Our target is a DUF4219 domain-containing protein from Austropuccinia psidii MF-1.

Target sequence: MPEKPLLNNTSHIPILDGHNYTLWSIMMDVELSARGLREFCHSDTPLSSDPSKLIEWNQDNIEVVQLILSRLHQEIIISIVDRLTVKSAKALWAKITIKFAFQTVTNRGRTWVHW

Starting minibinder sequence: LVAEIFEMSFAVADALLAKLQGEPFDGEALVREVRRLLRRVQSDPNSSPKEIRALKRLIKMIKSIAGIPDN

Predicted complex (target, then binder):
Amino acid sequence: MPEKPLLNNTSHIPILDGHNYTLWSIMMDVELSARGLREFCHSDTPLSSDPSKLIEWNQDNIEVVQLILSRLHQEIIISIVDRLTVKSAKALWAKITIKFAFQTVTNRGRTWVHW
Amino acid sequence: LVAEIFEMSFAVADALLAKLQGEPFDGEALVREVRRLLRRVQSDPNSSPKEIRALKRLIKMIKSIAGIPDN
């Protein structure tokens, strides 16, 4: 029986700033897992066509979007958010992953070369 | 009713986008719209507790986005 006193507190998750993606992604994944919301980052297919469950699914999805965005630096939010990523946790998570996991490796090498 | 809840959820997502892009939006008006719908559902003796919960959850989301206190 897991006991998770994580209600109403996300301040332990660092704010993503382009240099801490690995730590940010681990901490966010742990928090979403504790809330039972991790799968919204990896799937956008509801398991049920029941209307009340679809409503709940959609609200959970938007809540994950809000949670992720609350732990992003403002400049990063501006570059990531659009009409798709604000409505889909999967799309948002994927765009962050592509931009920062890939960008961290590439930008460090490129920045070093161009200095 | 289900369609109306989905439309309000999409309006919440659009409000979040507007806030993040520095665009003005009227969070108080969105809360009023959802509260109007909630009052309608609450006065229906056949209403589902899930629908009431969903609408209350939307109000919380809007207040969080707009910076409106819960008091």
């Amino acid at each position: 029986m897991p006991e998770k006193p994580l209600l109403n507190n996300t301040s332990h998750i660092p704010i993503l700033d382009g240099h801490n993606y690995t730590l940010w992604s681990i901490m966010m994944d742990v928090e979403l897992s504790a809330r039972g919301l991790r799968e919204f980052c990896h799937s956008d297919t509801p398991l049920s066509s029941d209307p009340s469950k679809l409503i709940e699914w959609n609200q959970d999805n938007i809540e994950v979007v809000q949670l992720i965005l609350s732990r992003l630096h403002q400049e990063i939010i501006i570059s990531i958010v659009d009409r798709l990523t604000v409505k889909s946790a999967k799309a948002l998570w994927a765009k962050i992953t592509i931009k920062f996991a890939f960008q961290t490796v590439t930008n460090r090498g490129r920045t070093w070369v161009h200095w | 009713l289900v369609a109306e809840i989905f439309e309000m959820s999409f309006a919440v997502a659009d409000a979040l986008l507007a806030k993040l892009q520095g665009e003005p939006f009227d969070g108080e008006a969105l809360v009023r719209e959802v509260r109007r719908l909630l009052r309608r559902v609450q006065s229906d003796p056949n209403s589902s507790p899930k629908e009431i919960r969903a609408l209350k959850r939307l109000i919380k989301m809007i207040k969080s986005i707009a910076g409106i206190p819960d008091n």

Every structure and every change in binding we discuss is a computer's prediction, and none has been observed experimentally.

## Round 1: L20A

We begin with L20A, in the binder's first helix, and computed binding goes up. The leucine lay against the target's L69 and I77. Alanine gives up both and touches target V81 instead, while binder L16 picks up target V65. Why would a smaller side chain help? Perhaps it lets this end of the helix settle more comfortably. This design becomes the parent, the one we build on.

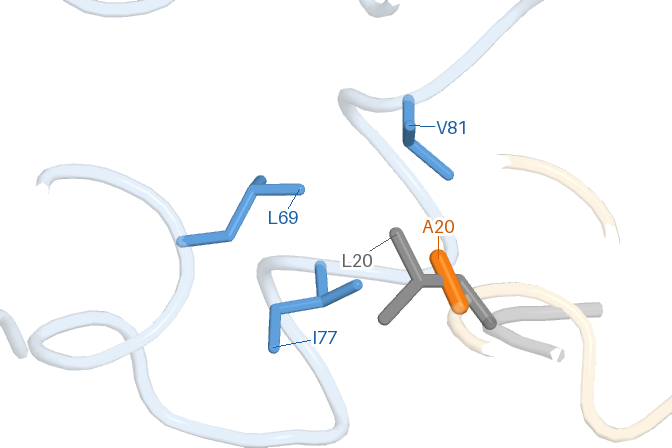
Binder substitution L20A, with the old side chain in gray, the new one in orange, and target residues L69, I77 and V81 in blue. Dashes in these pictures mark polar contacts in a single prediction; some don't hold up in repeat predictions, and the text doesn't count them.

## Round 2: A20E, K50E, A54P and M61E

Next come A20E, K50E, A54P and M61E together, and the modelled interface deteriorates sharply. The binder has no reliable placement any more. In the parent, these positions meet target V81, S52, Q59 and I62, respectively. Glutamates now face the nonpolar V81 and I62, and proline interrupts the third helix where its backbone hydrogen-bonds to Q59. Any of these could be responsible. We keep the parent.

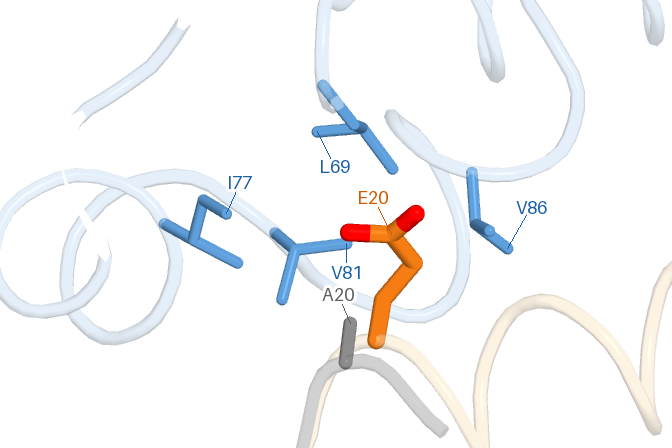
A20E, with the variant overlaid on the parent's pose, beside target L69, I77, V81 and V86.

## Round 3: S9P

S9P, in the first helix, is predicted to diminish binding. Serine only grazed target N58, Q59 and I62, whereas proline rests on N58. Binder V12 and A13 gain contacts with target I62 and V86, but binder L16 loses target V65, and binder R57 stops leaning on target D60. Proline lacks the backbone NH that a helix relies on, so distortion is a plausible cost. Serine stays for this round.

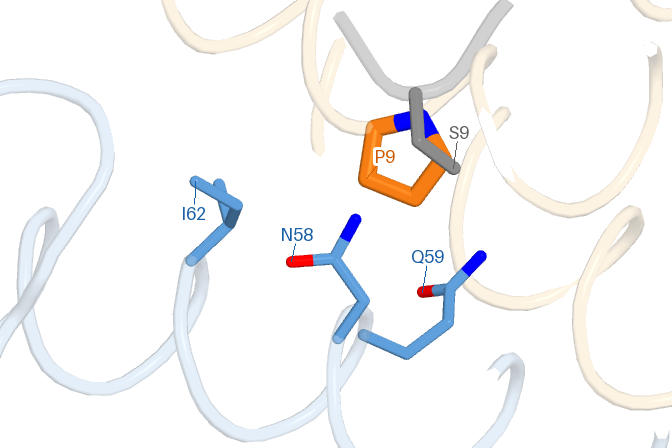
S9P with target N58, Q59 and I62.

## Round 4: A20I

With A20I, computed binding goes down. Isoleucine touches target V81 just as alanine did, but look at the neighbors: binder L16 loses target V65 and L69, and binder S64 loses its hydrogen bond to target Q66. A new salt bridge from binder K50 to target D50 does not compensate. Alanine has now beaten both leucine and isoleucine, which suggests there is little room here, and we retain it.

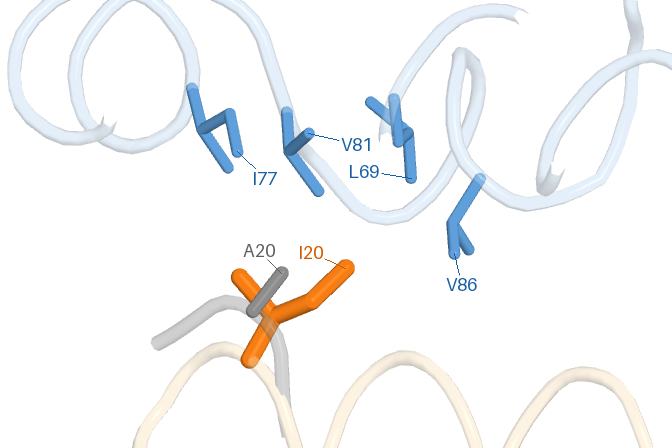
A20I among target L69, I77, V81 and V86.

## Round 5: S9T, L17V, A54H and R57H

The combination of S9T, L17V, A54H and R57H brings a large predicted loss. The model cannot settle on a bound arrangement, so we reason from the parent. There, binder L17 spans target V81, D82, R83 and V86, and binder R57 forms salt bridges with target D60 and E63. Valine is shorter than leucine, and histidine is mostly uncharged. Both are suspects, though we cannot separate them from the other substitutions. None is kept.

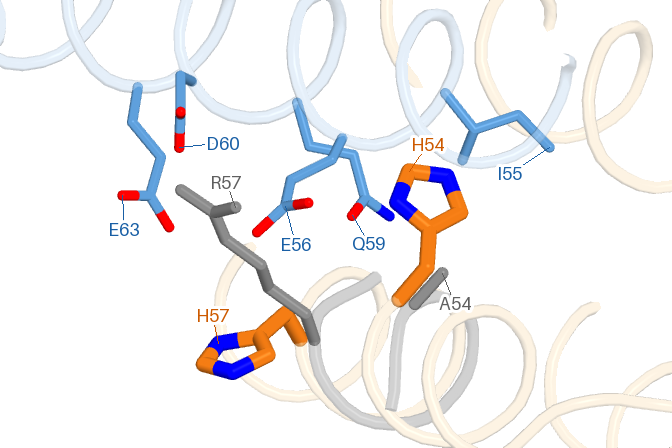
R57H and A54H, with the variant superimposed on the parent's pose, near target I55, E56, Q59, D60 and E63.

## Round 6: Q21N, S48T, A54N and L58V

Now take Q21N, S48T, A54N and L58V, which together underperform badly in silico. No trustworthy complex emerges. Binder Q21 and S48 only brushed the target, while binder A54 and L58 both engaged target Q59. Asparagine and valine are poorer helix formers than the residues they replace, so the third helix may suffer, but that is a guess. The parent stands.

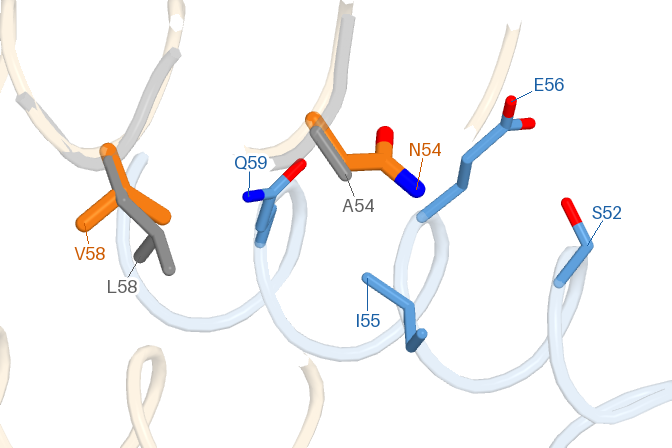
A54N and L58V alongside target S52, I55, E56 and Q59.

## Round 7: R57S

R57S, on its own, sends computed binding steeply down. This third-helix arginine lay along target Q59 and D60 and paired its positive charge with the acidic D60 and E63. Serine has neither the reach nor the charge, and the binder's position becomes uncertain. Because this is a single substitution, we have good grounds to think R57 is an anchor. It stays.

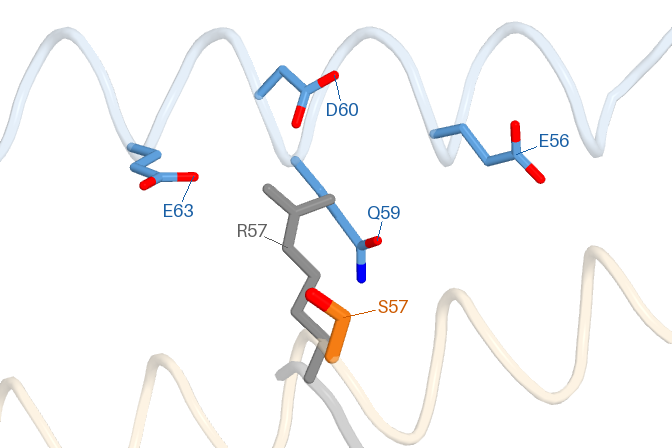
R57S facing target E56, Q59, D60 and E63.

## Round 8: A13Q

Back in the first helix, A13Q is predicted to boost binding. Alanine touched only target K87. Glutamine keeps that contact and also reaches target I62, although binder L17 lets go of target V81. Notice that no new hydrogen bond appears: the benefit seems to come from a longer side chain filling space. We carry Q13 forward in the new parent.

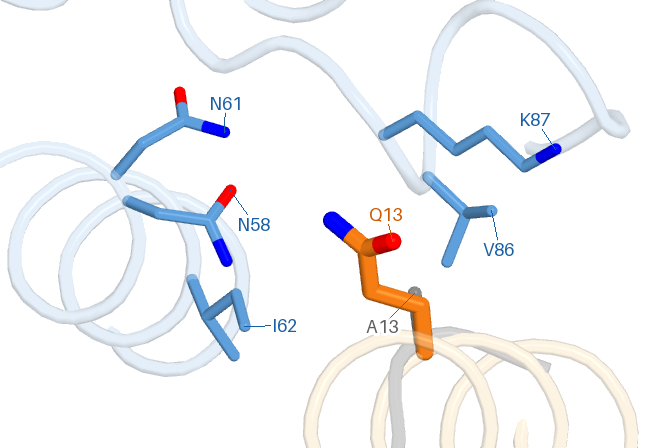
A13Q surrounded by target N58, N61, I62, V86 and K87.

## Round 9: I5T

The modelled interface deteriorates with I5T. Threonine still meets target I55, as isoleucine did, but binder V2 loses I55 and binder F6 loses target N58. Both side chains branch next to the backbone, yet threonine is smaller and carries a hydroxyl. It probably makes a poorer partner for the greasy I55, loosening the start of the helix. We keep isoleucine.

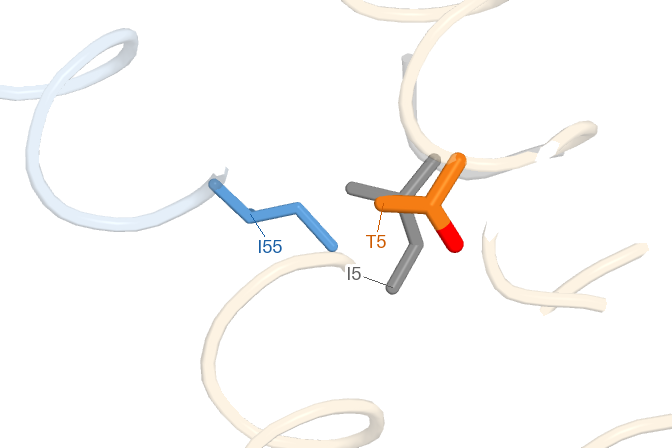
I5T next to target I55.

## Round 10: L1M, V2D, S9I and K60R

Here we have L1M, V2D, S9I and K60R, and the result is a large predicted gain. Binder positions 1 and 60 make no consistent target contact before or after. D2 keeps valine's contact with target P51 but drops I55. Where S9 skimmed target N58 and I62, I9 sits firmly against I55 and N58. Meanwhile, binder V12 gains target I62, and binder F6 loses N58.

Added hydrophobic packing at position 9 is an attractive explanation, but no variant isolates it. All four substitutions enter the new parent.

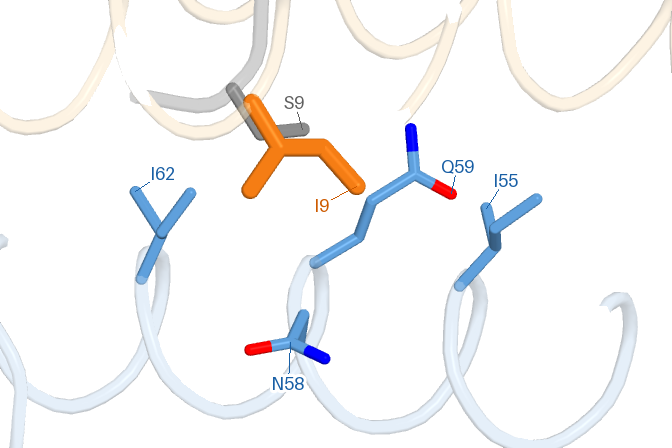
S9I with target I55, N58, Q59 and I62.

## Round 11: S64R

S64R, in the third helix, is predicted to diminish binding greatly. Serine hydrogen-bonded to target Q66. With arginine the binder shifts, and the new side chain touches target I15 and hydrogen-bonds to the backbone of target S70 and L72, close to the like charge of target R71. Binder L16 loses target V65, binder A20 loses its backbone hydrogen bond to target Q74, and binder R57 no longer rests on target D60. Displacement and repulsion apparently outweigh the new bonds, so serine remains.

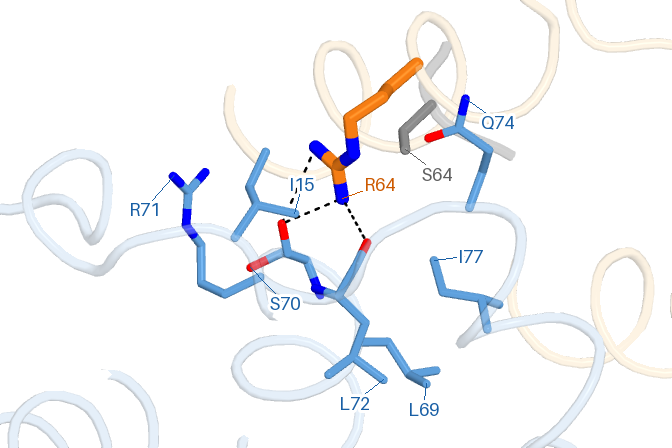
S64R, with the old binder overlaid on the new pose, near target I15, L69, S70, R71, L72, Q74 and I77.

## Round 12: K50S

After K50S, computed binding is essentially unchanged. Lysine and serine alike, early in the third helix, only graze target S52. Binder R57 loses its packing against target D60, with no evident cost. Position 50 looks peripheral, and its positive charge seems dispensable here. We stay with the parent.

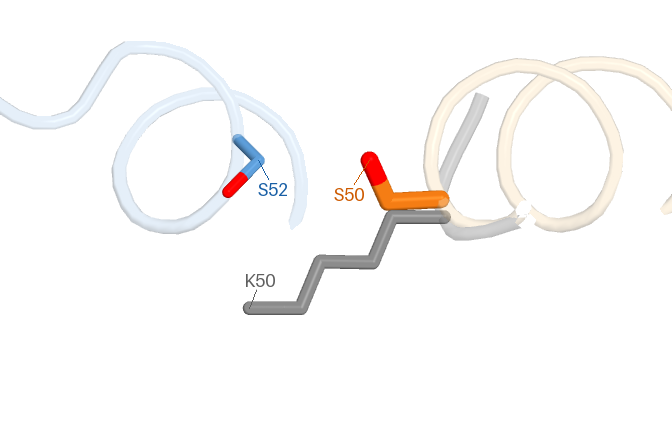
K50S beside target S52.

## Round 13: I9W

I9W underperforms its parent by a wide margin in silico. Isoleucine contacted target I55 and N58; tryptophan leaves I55 and spreads across N58, Q59 and I62. Binder K50 gains a salt bridge to target E56, but along the first helix, V12 loses target I62, L16 loses target Q66, and A20 loses its hydrogen bond to target Q74. The big ring may be propping the helix away from the surface. Isoleucine is retained.

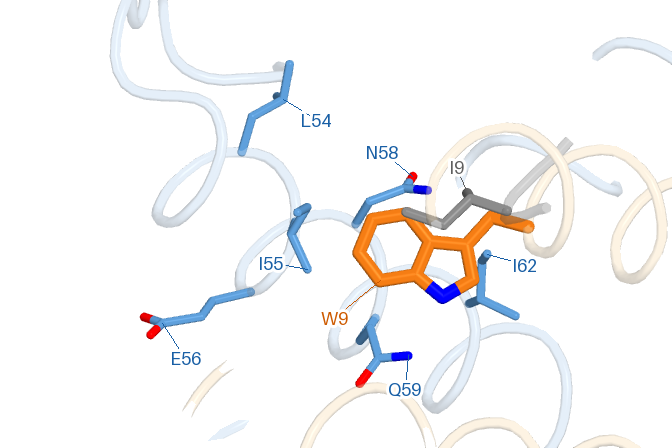
I9W among target L54, I55, E56, N58, Q59 and I62.

## Round 14: L16Y, A54M, R57W and S64T

Combining L16Y, A54M, R57W and S64T makes the modelled interface deteriorate severely. We get no dependable pose. Binder L16 was nestled among target V65, Q66, L69 and V86, where tyrosine may be too large, and positions 54 and 64 supplied hydrogen bonds to target Q59 and Q66. Tryptophan also removes the charge of binder R57, which might be enough by itself, given round 7. The set is discarded.

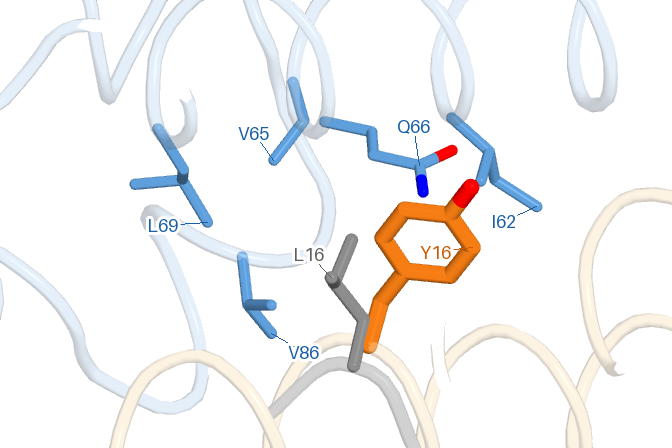
L16Y, with the variant placed on the parent's pose, near target I62, V65, Q66, L69 and V86.

## Round 15: D2W

Near the binder's N-terminus, D2W gives a predicted loss. Aspartate sat against target P51, whereas tryptophan meets target Q59, with the binder in a different pose. The ring may favor another docking arrangement, and the helix also loses a negative charge where one is usually stabilizing. The contacts do not settle the cause. We keep D2.

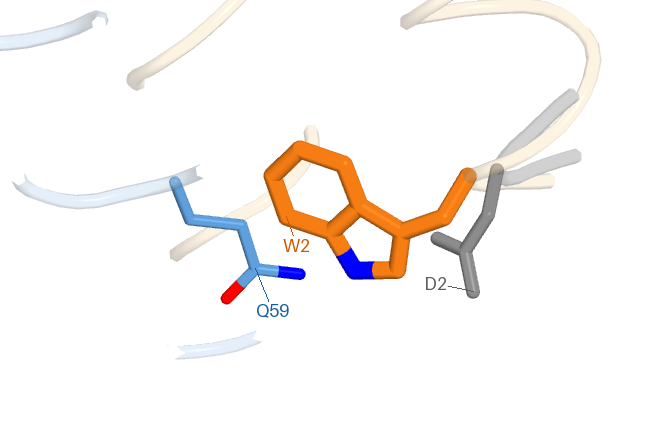
D2W, with the old binder superimposed on the new pose, beside target Q59.

## Round 16: L17H

Computed binding goes far down with L17H. The first-helix leucine lay against D82 and R83 in a target loop, and against target V86. With histidine, the model finds no convincing placement. Although D82 and R83 are charged, leucine formed no polar bonds with them, and a flat, polar ring probably cannot reproduce its nonpolar fit. Leucine stays.

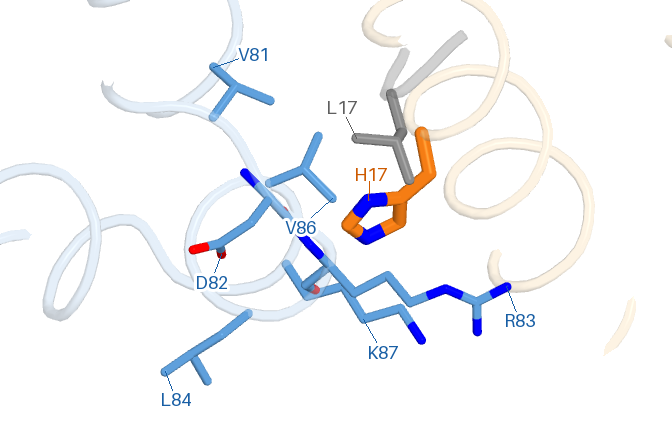
L17H, with the variant overlaid on the parent's pose, near target V81, D82, R83, L84, V86 and K87.

## Round 17: I65Y

For I65Y, in the third helix, we see a heavy predicted loss. Isoleucine made only glancing contact with target Q66, yet tyrosine leaves the binding mode unresolved. So slight a contact does not explain the result. Tyrosine might crowd the interface or disturb the packing of the binder's own helices. The parent is unchanged.

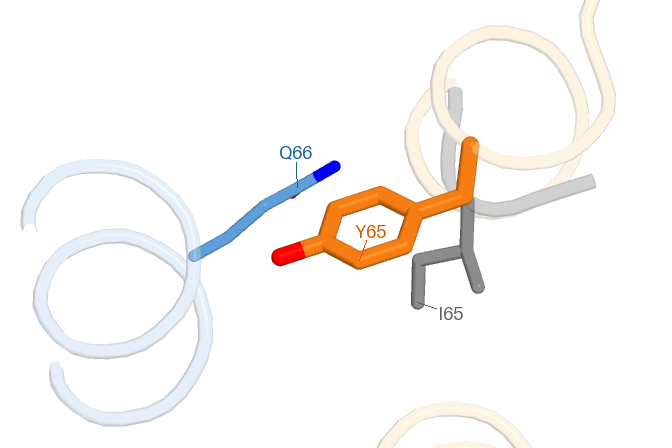
I65Y, with the variant set on the parent's pose, next to target Q66.

## Round 18: Q13A, L17E, V34L and M61A

Together, Q13A, L17E, V34L and M61A are predicted to diminish binding drastically. No credible complex is found. Q13A undoes round 8, L17E puts an acid near target D82 and V86, and M61A trims a side chain that covered target Q59, I62 and E63. Binder V34, in the second helix, had no lasting target contact. We cannot apportion the blame, and none of these substitutions is adopted.

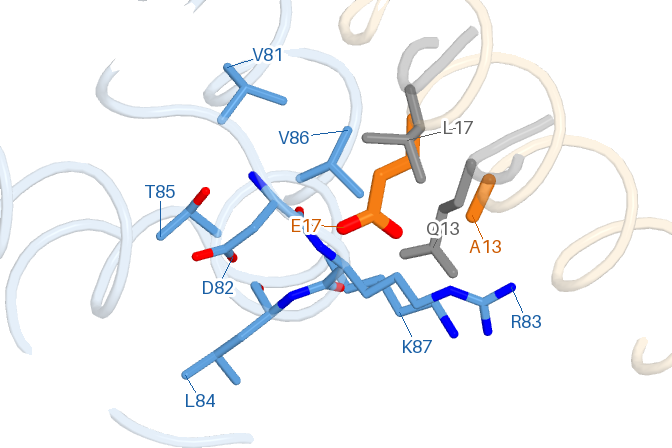
L17E and Q13A, with the variant overlaid on the parent's pose, near target V81, D82, R83, L84, T85, V86 and K87.

## What this target wants

The best design overall is the parent from round 10, carrying L1M, V2D, S9I, A13Q, L20A and K60R. It far outperforms the starting design in silico, and its interface is predicted with confidence.

Final sequence: MDAEIFEMIFAVQDALLAKAQGEPFDGEALVREVRRLLRRVQSDPNSSPKEIRALKRLIRMIKSIAGIPDN

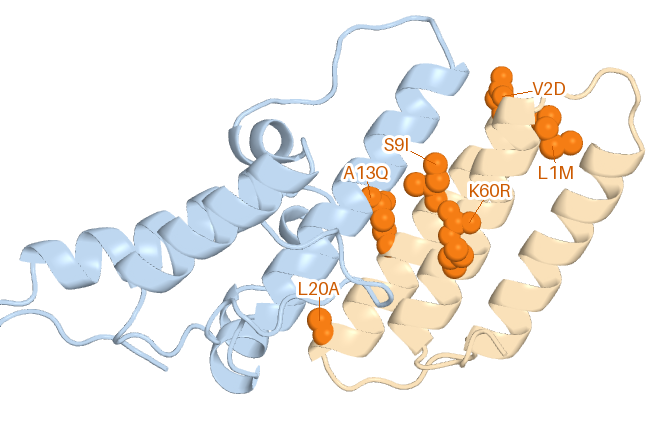
The whole final complex, with the target in pale blue, the binder in pale orange, and side chains that differ from the start as orange spheres.

So what do the predictions favor? Along the binder's first helix, they favor well-fitted hydrophobic side chains: I5, F6 and I9 around target I55, V12 against target I62, L16 among target V65, Q66, L69 and V86, and L17 against target D82, R83 and V86. Position 13 does better with glutamine, reaching target I62 and K87, than with alanine. Position 20, beside target V81 and Q74, does best small.

On the third helix, the predictions favor arginine at 57, paired with target D60 and E63, and a small hydrogen-bonding serine at 64, facing target Q66. Binder A54 and M61 complete this face around target Q59 and I62, although neither was changed alone.

As for what to avoid, the predictions count against proline at binder position 9, polar replacements at 5 and 17, stripping away R57, and arginine at 64, near target R71. They also disfavor large aromatics at 2, 9 and 65. In these models, extra bulk appears to help only when the rest of the binder can stay seated.